Side-chain replacements in a nanobody directed at a bacterial response regulator receiver protein

Target, a bacterial response regulator receiver protein: MSEKQLILTVDTNHHNLKLLNKFLEKEGYQTISANSLEELDQILNQSLKIQLVLLDLTGFKSSIWERCEQIKNRQIPFLVISPRQNTVIQQASLAHGARSMLIKPLAIKQFLGLIKSFLKD

Starting nanobody, numbered sequentially along its chain: EVQLVESGGGLVQPGGSLRLSCTASGMDLTDHLTGWYRQAPGNQRELAATINRVGEIKYADSVKGRFTISRDKNTVYLQMNSLKPEDTAVYYCHLFVIYPGGRFSNYWGQGTQVTVSS

The two are predicted to dock like this:
Amino acid sequence: MSEKQLILTVDTNHHNLKLLNKFLEKEGYQTISANSLEELDQILNQSLKIQLVLLDLTGFKSSIWERCEQIKNRQIPFLVISPRQNTVIQQASLAHGARSMLIKPLAIKQFLGLIKSFLKD
Amino acid sequence: EVQLVESGGGLVQPGGSLRLSCTASGMDLTDHLTGWYRQAPGNQRELAATINRVGEIKYADSVKGRFTISRDKNTVYLQMNSLKPEDTAVYYCHLFVIYPGGRFSNYWGQGTQVTVSS
Repeated sequence: MSEKQLILTVDTNHHNLKLLNKFLEKEGYQTISANSLEELDQILNQSLKIQLVLLDLTGFKSSIWERCEQIKNRQIPFLVISPRQNTVIQQASLAHGARSMLIKPLAIKQFLGLIKSFLKD
Repeated sequence: EVQLVESGGGLVQPGGSLRLSCTASGMDLTDHLTGWYRQAPGNQRELAATINRVGEIKYADSVKGRFTISRDKNTVYLQMNSLKPEDTAVYYCHLFVIYPGGRFSNYWGQGTQVTVSS
């Protein structure tokens, strides 16, 4: 039996994480979630085979960028989720290794298409 | 139920050594992320040393070269050498368990005091 692909979801809003995880699990992915920098650090230190990170930067301070660099250095793709278009955040995200930035509310087909593009076998 | 019991803390002079031990009941520590955090008065709890499920070790910069983490099946150790007054803190054993489905639990010991003073 093949392993389900593991997605790490990161958001300071626990309710958002619950909804996103439920959606991703219905689509056949396994999820693990962090809602703080400490939880994120613990998960990243576990040596899990995380294949994609979905990161909402809202509520994190600038030290989140150090974690983005760690994710990039492990060659794990990550996407930034933002409540609105923000050229400064977009440029910073790409500079720290983000593959793309998504604007809320997420269009389901576009979101799934992008996820699948990073998780192909 | 997972229980973590620390021992080995105490009072020591600068330059001295202590060895902390943390024994877990009901859990094989080699399958999980485990380690030591510390908290000095007035500060937030910070990582001192961890060892993960594949044996990779991480140290805080402030203790690197002076502290050594190791473990066996039910005990994780912290050898603390060249102790400084800045190392004075309550040291907590930590176990991070990820369950099927991606849920996780943090387990903490009650803490053991390490005091470094002349």

No binder here was made or assayed; all structures and binding effects were computed.

1. Swapped into the starting nanobody, L33->I, N52->V, R53->I and F96->N were predicted to impair binding severely. L33 in CDR1 had lain against target Q42, N45 and Q46. In CDR2, N52 had hydrogen-bonded to the target's N45 backbone and R53 had rested on Q46, while F96 in CDR3 had covered target Q42 and I43. The mutant could not be placed reliably, and no single replacement could be blamed.

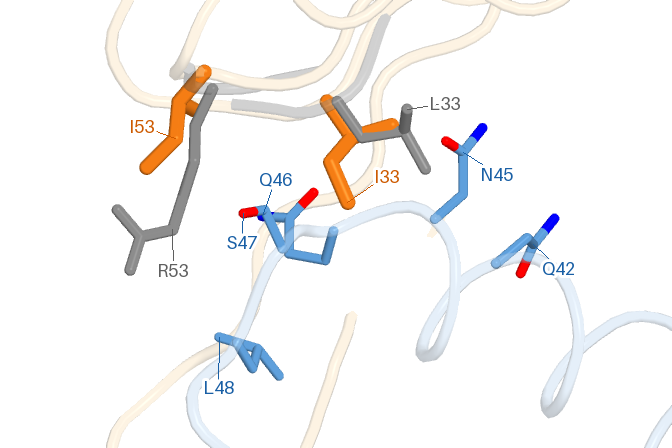
R53->I and L33->I laid onto the earlier pose near target Q42 and N45 to L48, with old side chains gray, new ones orange and target residues blue. The close-ups each come from a single predicted structure, whose polar contacts are dashed; the discussion ignores those that don't recur across predictions.

2. G101->E, in CDR3, gave a looser predicted binder than the working design, still the starting sequence. Glycine had grazed target E25, Q30 and T31, and glutamate grazed only Q30 and T31. Binder P100 gained a backbone hydrogen bond to target Q30, so the contacts did not readily explain the decline.

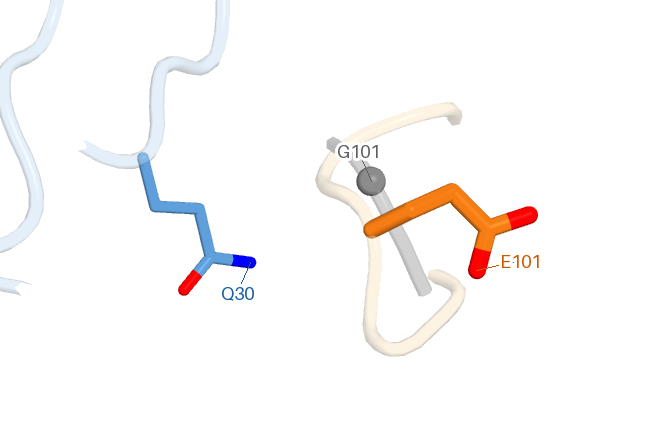
G101->E beside target Q30.

3. Where V54->D was made in CDR2, predicted affinity was essentially preserved. Aspartate leaned on target S47 as valine had, and both it and binder N52 formed hydrogen bonds to that serine. These may only have repaid the cost of stripping water from the polar groups. The replacement was not kept.

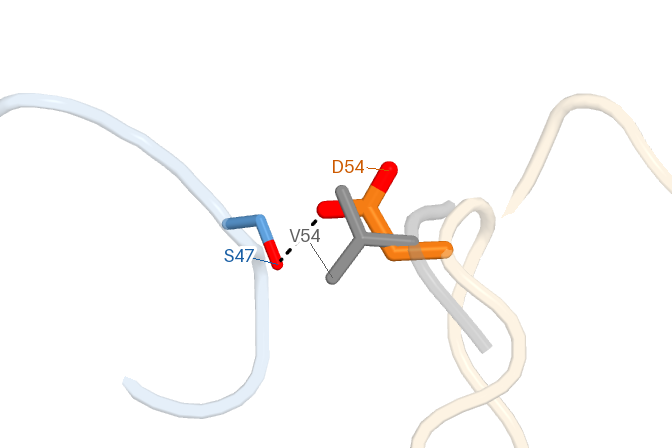
V54->D beside target S47.

4. The CDR3 mutant F104->T was classed as affinity-reducing in the prediction. Phenylalanine had spanned target I32, on a strand, and E39, on a helix, whereas threonine reached only I32. New hydrogen bonds from binder N52 and E56 to target S47 did not compensate, suggesting that this position needed a longer side chain.

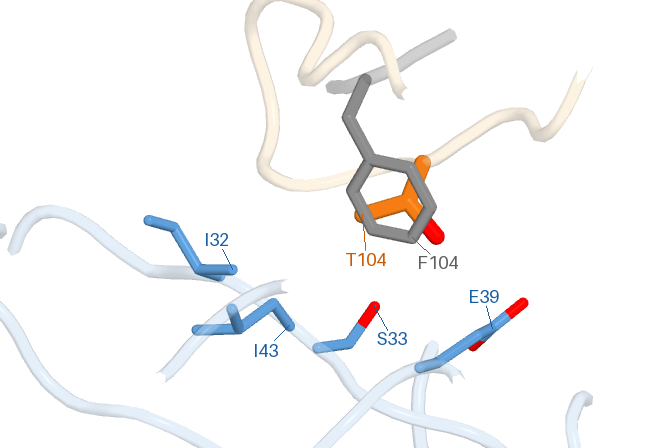
F104->T with target I32, S33, E39 and I43.

5. When it came to R53->Q, H94->Y, F96->G and I98->H, modelled binding got much worse. Binder R53 had touched target Q46, H94 and F96 had met Q42, and I98 had sat among I32, Q46 and L48. No credible complex emerged. Removing the ring at 96 and making 98 more polar plausibly undermined hydrophobic packing, though the effects could not be separated.

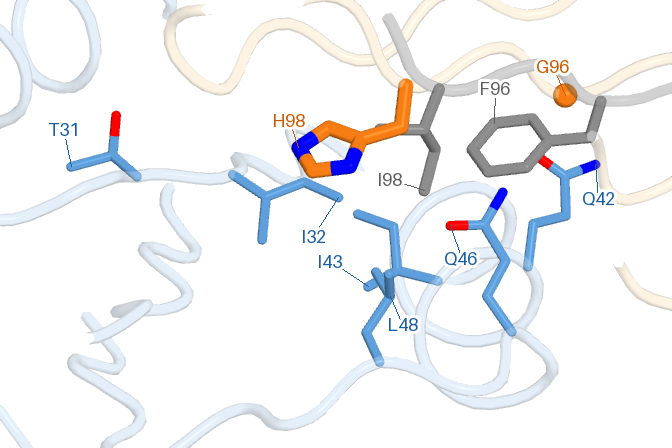
I98->H and F96->G with target T31, I32, Q42, I43, Q46 and L48.

6. Introduced alone into the working design, F96->L was predicted to impair binding greatly. The ring had lain across Q42 and I43 of the target helix, and with leucine the nanobody found no dependable position. Hydrophobicity alone was apparently insufficient, as a branched side chain cannot reproduce a broad, flat aromatic face.

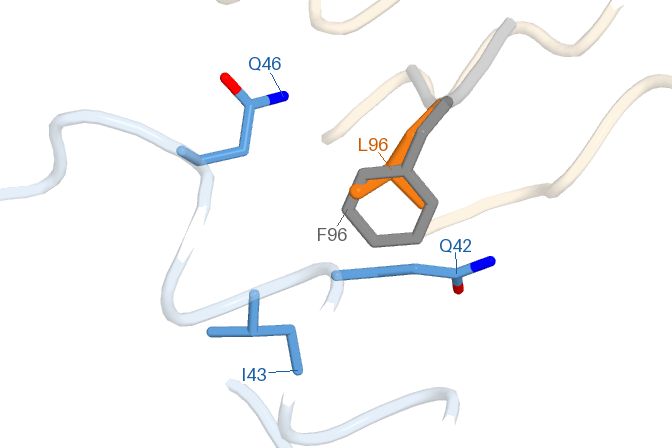
F96->L with target Q42, I43 and Q46.

7. The combination of L33->I, V54->L, Y99->T and N106->P gave a far looser predicted binder. L33 had a backbone hydrogen bond to target Q46, V54 had touched target S47, and Y99 in CDR3 had no lasting partner. Proline could not supply the hydrogen bond from binder N106 to target Q42, but the mutant's placement was too uncertain to identify a cause.

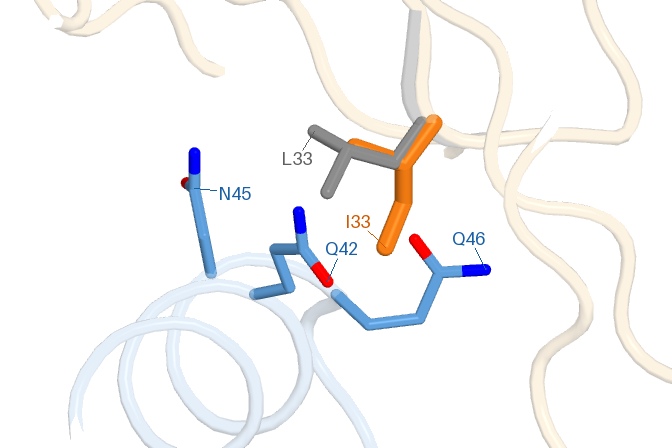
L33->I laid onto the earlier pose near target Q42, N45 and Q46.

8. Where F104->K was made, computed affinity held roughly steady. Lysine kept the ring's packing on target I32 and E39, extended to I43, hydrogen-bonded to S33 and its backbone, and formed a salt bridge with E39. Its long aliphatic stem probably provided the reach that threonine had lacked. With no net gain, phenylalanine stayed.

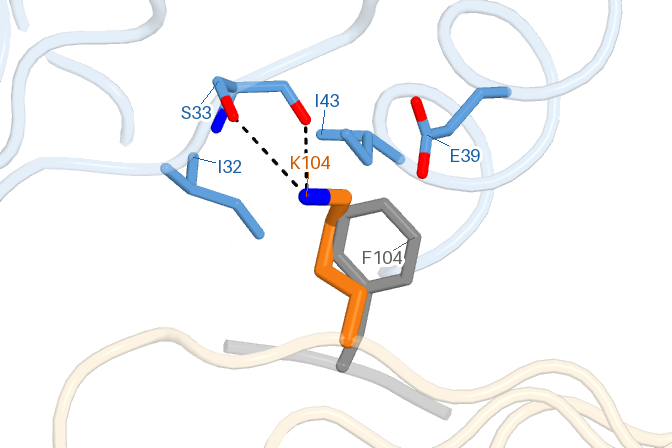
F104->K with target I32, S33, E39 and I43.

9. The mutant carrying T50->N, N52->T, R53->Q and F96->D was predicted to be strongly affinity-reducing. In CDR2, T50 and N52 had hydrogen-bonded to target N45, and R53 had met Q46. No trustworthy arrangement was found. A carboxylate in place of the ring beside target I43 was likely costly, although the other replacements may have contributed.

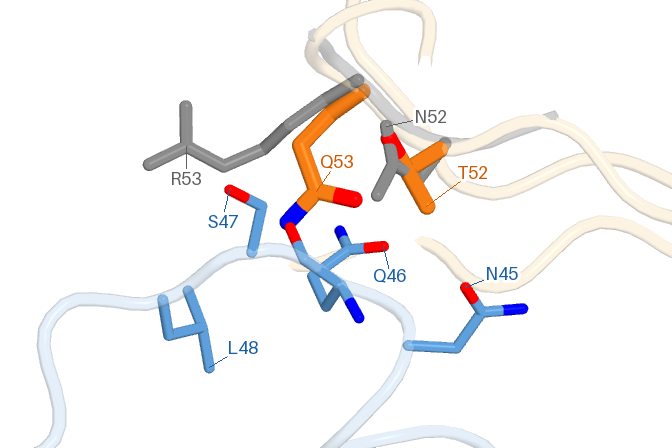
R53->Q and N52->T laid onto the earlier pose near target N45 to L48.

10. As for F96->Y, predicted binding got far worse. Tyrosine retained the ring that had covered target Q42 and I43, yet the complex could no longer be modelled with confidence. Together with the leucine result, this suggested a close-fitting site that needed the ring but could not accommodate an added hydroxyl.

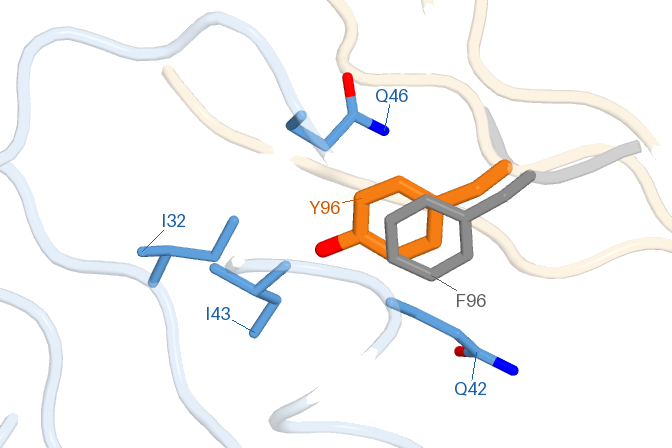
F96->Y with target I32, Q42, I43 and Q46.

11. Swapped into the working design, I98->V boosted predicted binding. In CDR3, isoleucine had touched target I32, Q46 and L48, while valine, one carbon smaller, kept only I32. Lost contacts did not explain a gain, though relief of crowding was a possibility. This mutant became the working design.

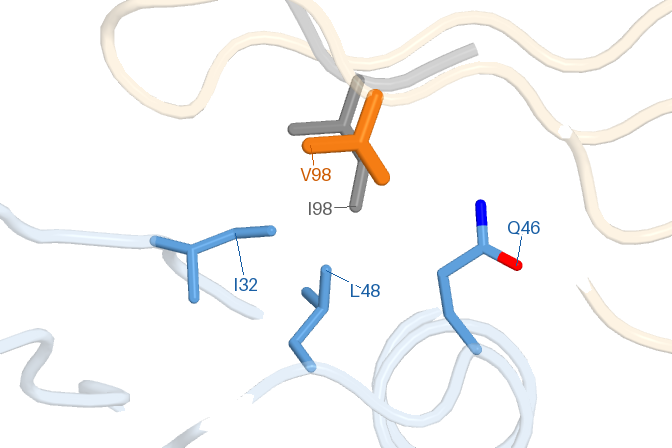
I98->V with target I32, Q46 and L48.

12. R53->L yielded a much looser predicted binder than the new working design. There, arginine had packed on target Q46 and hydrogen-bonded to the backbone of Q46 and S47. Leucine preserved the packing but has no side-chain donor, which suggested that this target loop rewarded hydrogen bonding to its carbonyls.

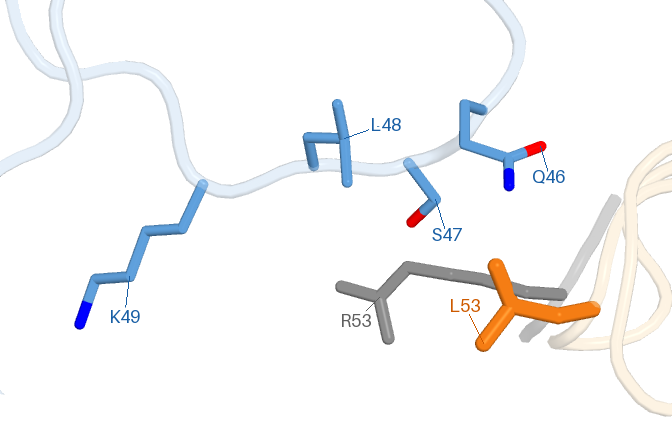
R53->L with target Q46, S47, L48 and K49.

13. Where G101->E was made alongside V98, predicted affinity slipped. Both glycine and glutamate only brushed target Q30 and T31. Binder V54 gained contact with target S47 and P100 a backbone hydrogen bond to Q30, but F96 lost touch with Q46. That disturbance of a sensitive residue may have outweighed the gains.

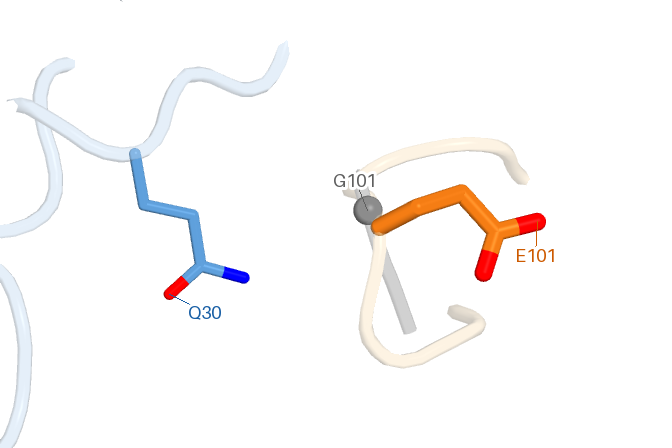
G101->E beside target Q30.

14. N52->R was classed as sharply affinity-reducing in the model. Asparagine had hydrogen-bonded to the backbone of target N45 and nestled against Q46. The mutant had no well-defined binding position, perhaps because arginine was too long for such a close approach to the target's main chain.

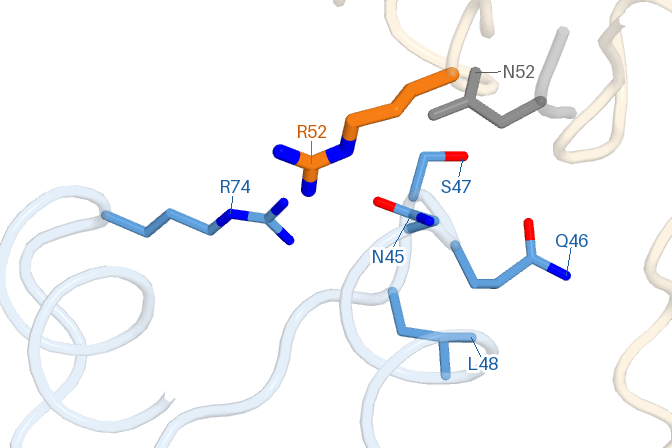
N52->R with target N45, Q46, S47, L48 and R74.

15. With L33->V, predicted binding got better, and the nanobody shifted on the target. Leucine had contacted target Q42, N45 and Q46, whereas valine met L48, a hydrophobic partner. Binder T50 and N52 gave up their hydrogen bonds to target N45. N52 also left Q46 to pack on S47 and bond to its backbone, and binder R53 gained a hydrogen bond to target Q30. The shorter side chain seemingly allowed a better overall seating, and V33 joined V98 in the working design.

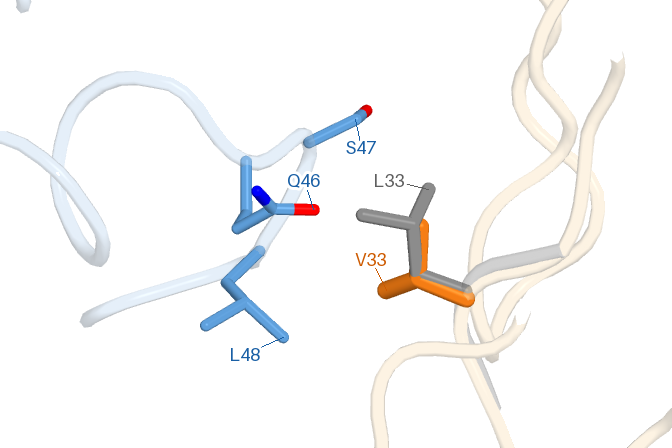
L33->V with target Q46, S47 and L48, the old binder laid onto the new pose.

16. Placed in this repositioned working design, G101->E was predicted to impair binding heavily. The glycine backbone had now been hydrogen-bonded to N21 and E25 on a target helix, and the mutant could not be positioned with any assurance. The loop, with its sequence otherwise unchanged, may have struggled to fit a side chain there.

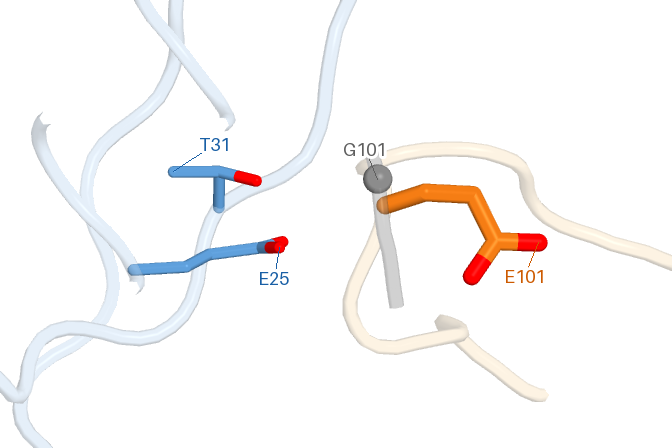
G101->E laid onto the earlier pose near target E25 and T31.

17. T50->S, V54->W, F96->T and V98->L together gave a far looser predicted binder. T50 had only skimmed target S47, and V54 target E3 and K49. By contrast, F96 had packed against target I32, Q46 and L48, and V98 against Q30 and I32. No convincing complex remained. Losing F96 was the likeliest cause, given the earlier single replacements, but it was not isolated here.

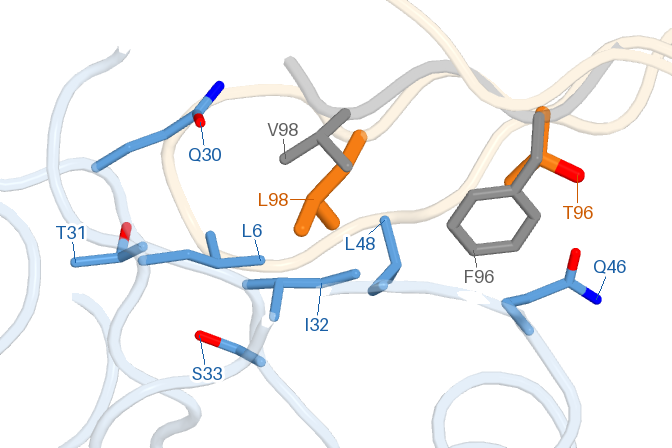
V98->L and F96->T laid onto the earlier pose near target L6, Q30 to S33, Q46 and L48.

18. Where G101->N was made, predicted affinity fell steeply. Glycine's backbone bonds to target N21 and E25 gave way to an unresolved placement. Because asparagine is neutral, charge repulsion alone could not account for the trouble at this position. Loop geometry in this sequence context seemed more likely.

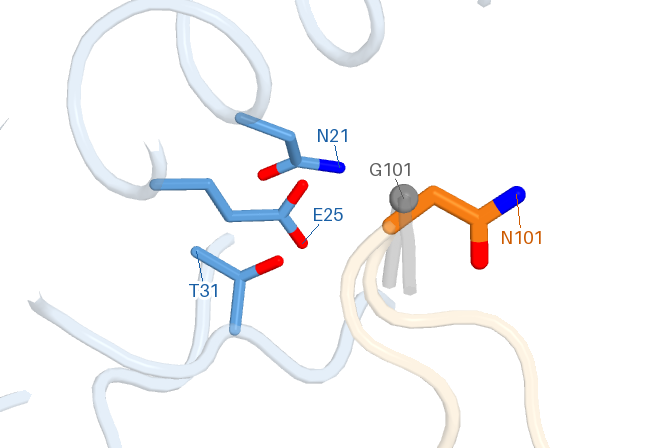
G101->N laid onto the earlier pose near target N21, E25 and T31.

19. The mutant combining V54->D, P100->R, G101->E and S105->G was predicted to be affinity-enhancing. Valine had scarcely reached target K49, whereas aspartate packed against it and formed a salt bridge. In CDR3, R100 merely grazed target E25, as proline had, E101 retained the backbone bonds to N21 and E25, and position 105 still had no steady partner. Binder R53 and V98 gained packing on target L48, while N52 lost its bond to the S47 backbone. Removing a proline and adding a glycine may have let the loop accommodate E101, but no replacement could be credited individually. All four were kept.

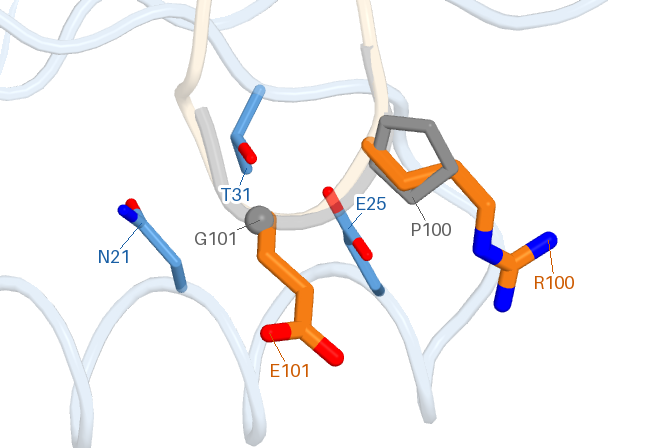
G101->E and P100->R with target N21, E25 and T31.

This last mutant was the best overall and was predicted to bind far better than the starting nanobody, through a confidently modelled interface. It carried L33->V, V54->D, I98->V, P100->R, G101->E and S105->G.

Final nanobody: EVQLVESGGGLVQPGGSLRLSCTASGMDLTDHVTGWYRQAPGNQRELAATINRDGEIKYADSVKGRFTISRDKNTVYLQMNSLKPEDTAVYYCHLFVVYREGRFGNYWGQGTQVTVSS

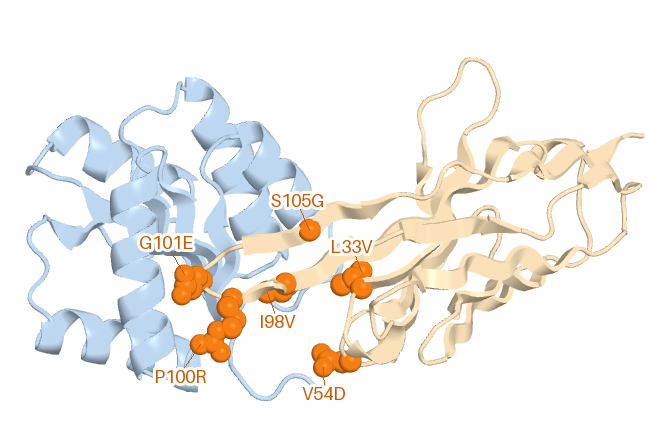
The whole final complex, with the target pale blue, the binder pale orange and side chains differing from the start as orange spheres.

The predictions favored hydrophobic coverage of target I32, I43 and L48. Phenylalanine at binder position 96 lay across this patch, with compact valines at 33 and 98 beside it. Position 104 needed enough length to span target I32 and E39, which phenylalanine or lysine supplied.

Around the patch, the predictions favored polar partners: binder R53 donating a hydrogen bond to target Q30, a small N52 against S47, N106 bonding to Q42, and acidic D54 and E56 pairing with K49. CDR3 also bound through its main chain, with E101 meeting target N21 and E25, and G102 meeting T31 and S33.

The predictions disfavored replacing binder F96, even with leucine or tyrosine, as well as threonine at 104, leucine at 53 and arginine at 52. They also disfavored replacing G101 on its own, since glutamate there was tolerated only in company with other changes, including those in the same loop.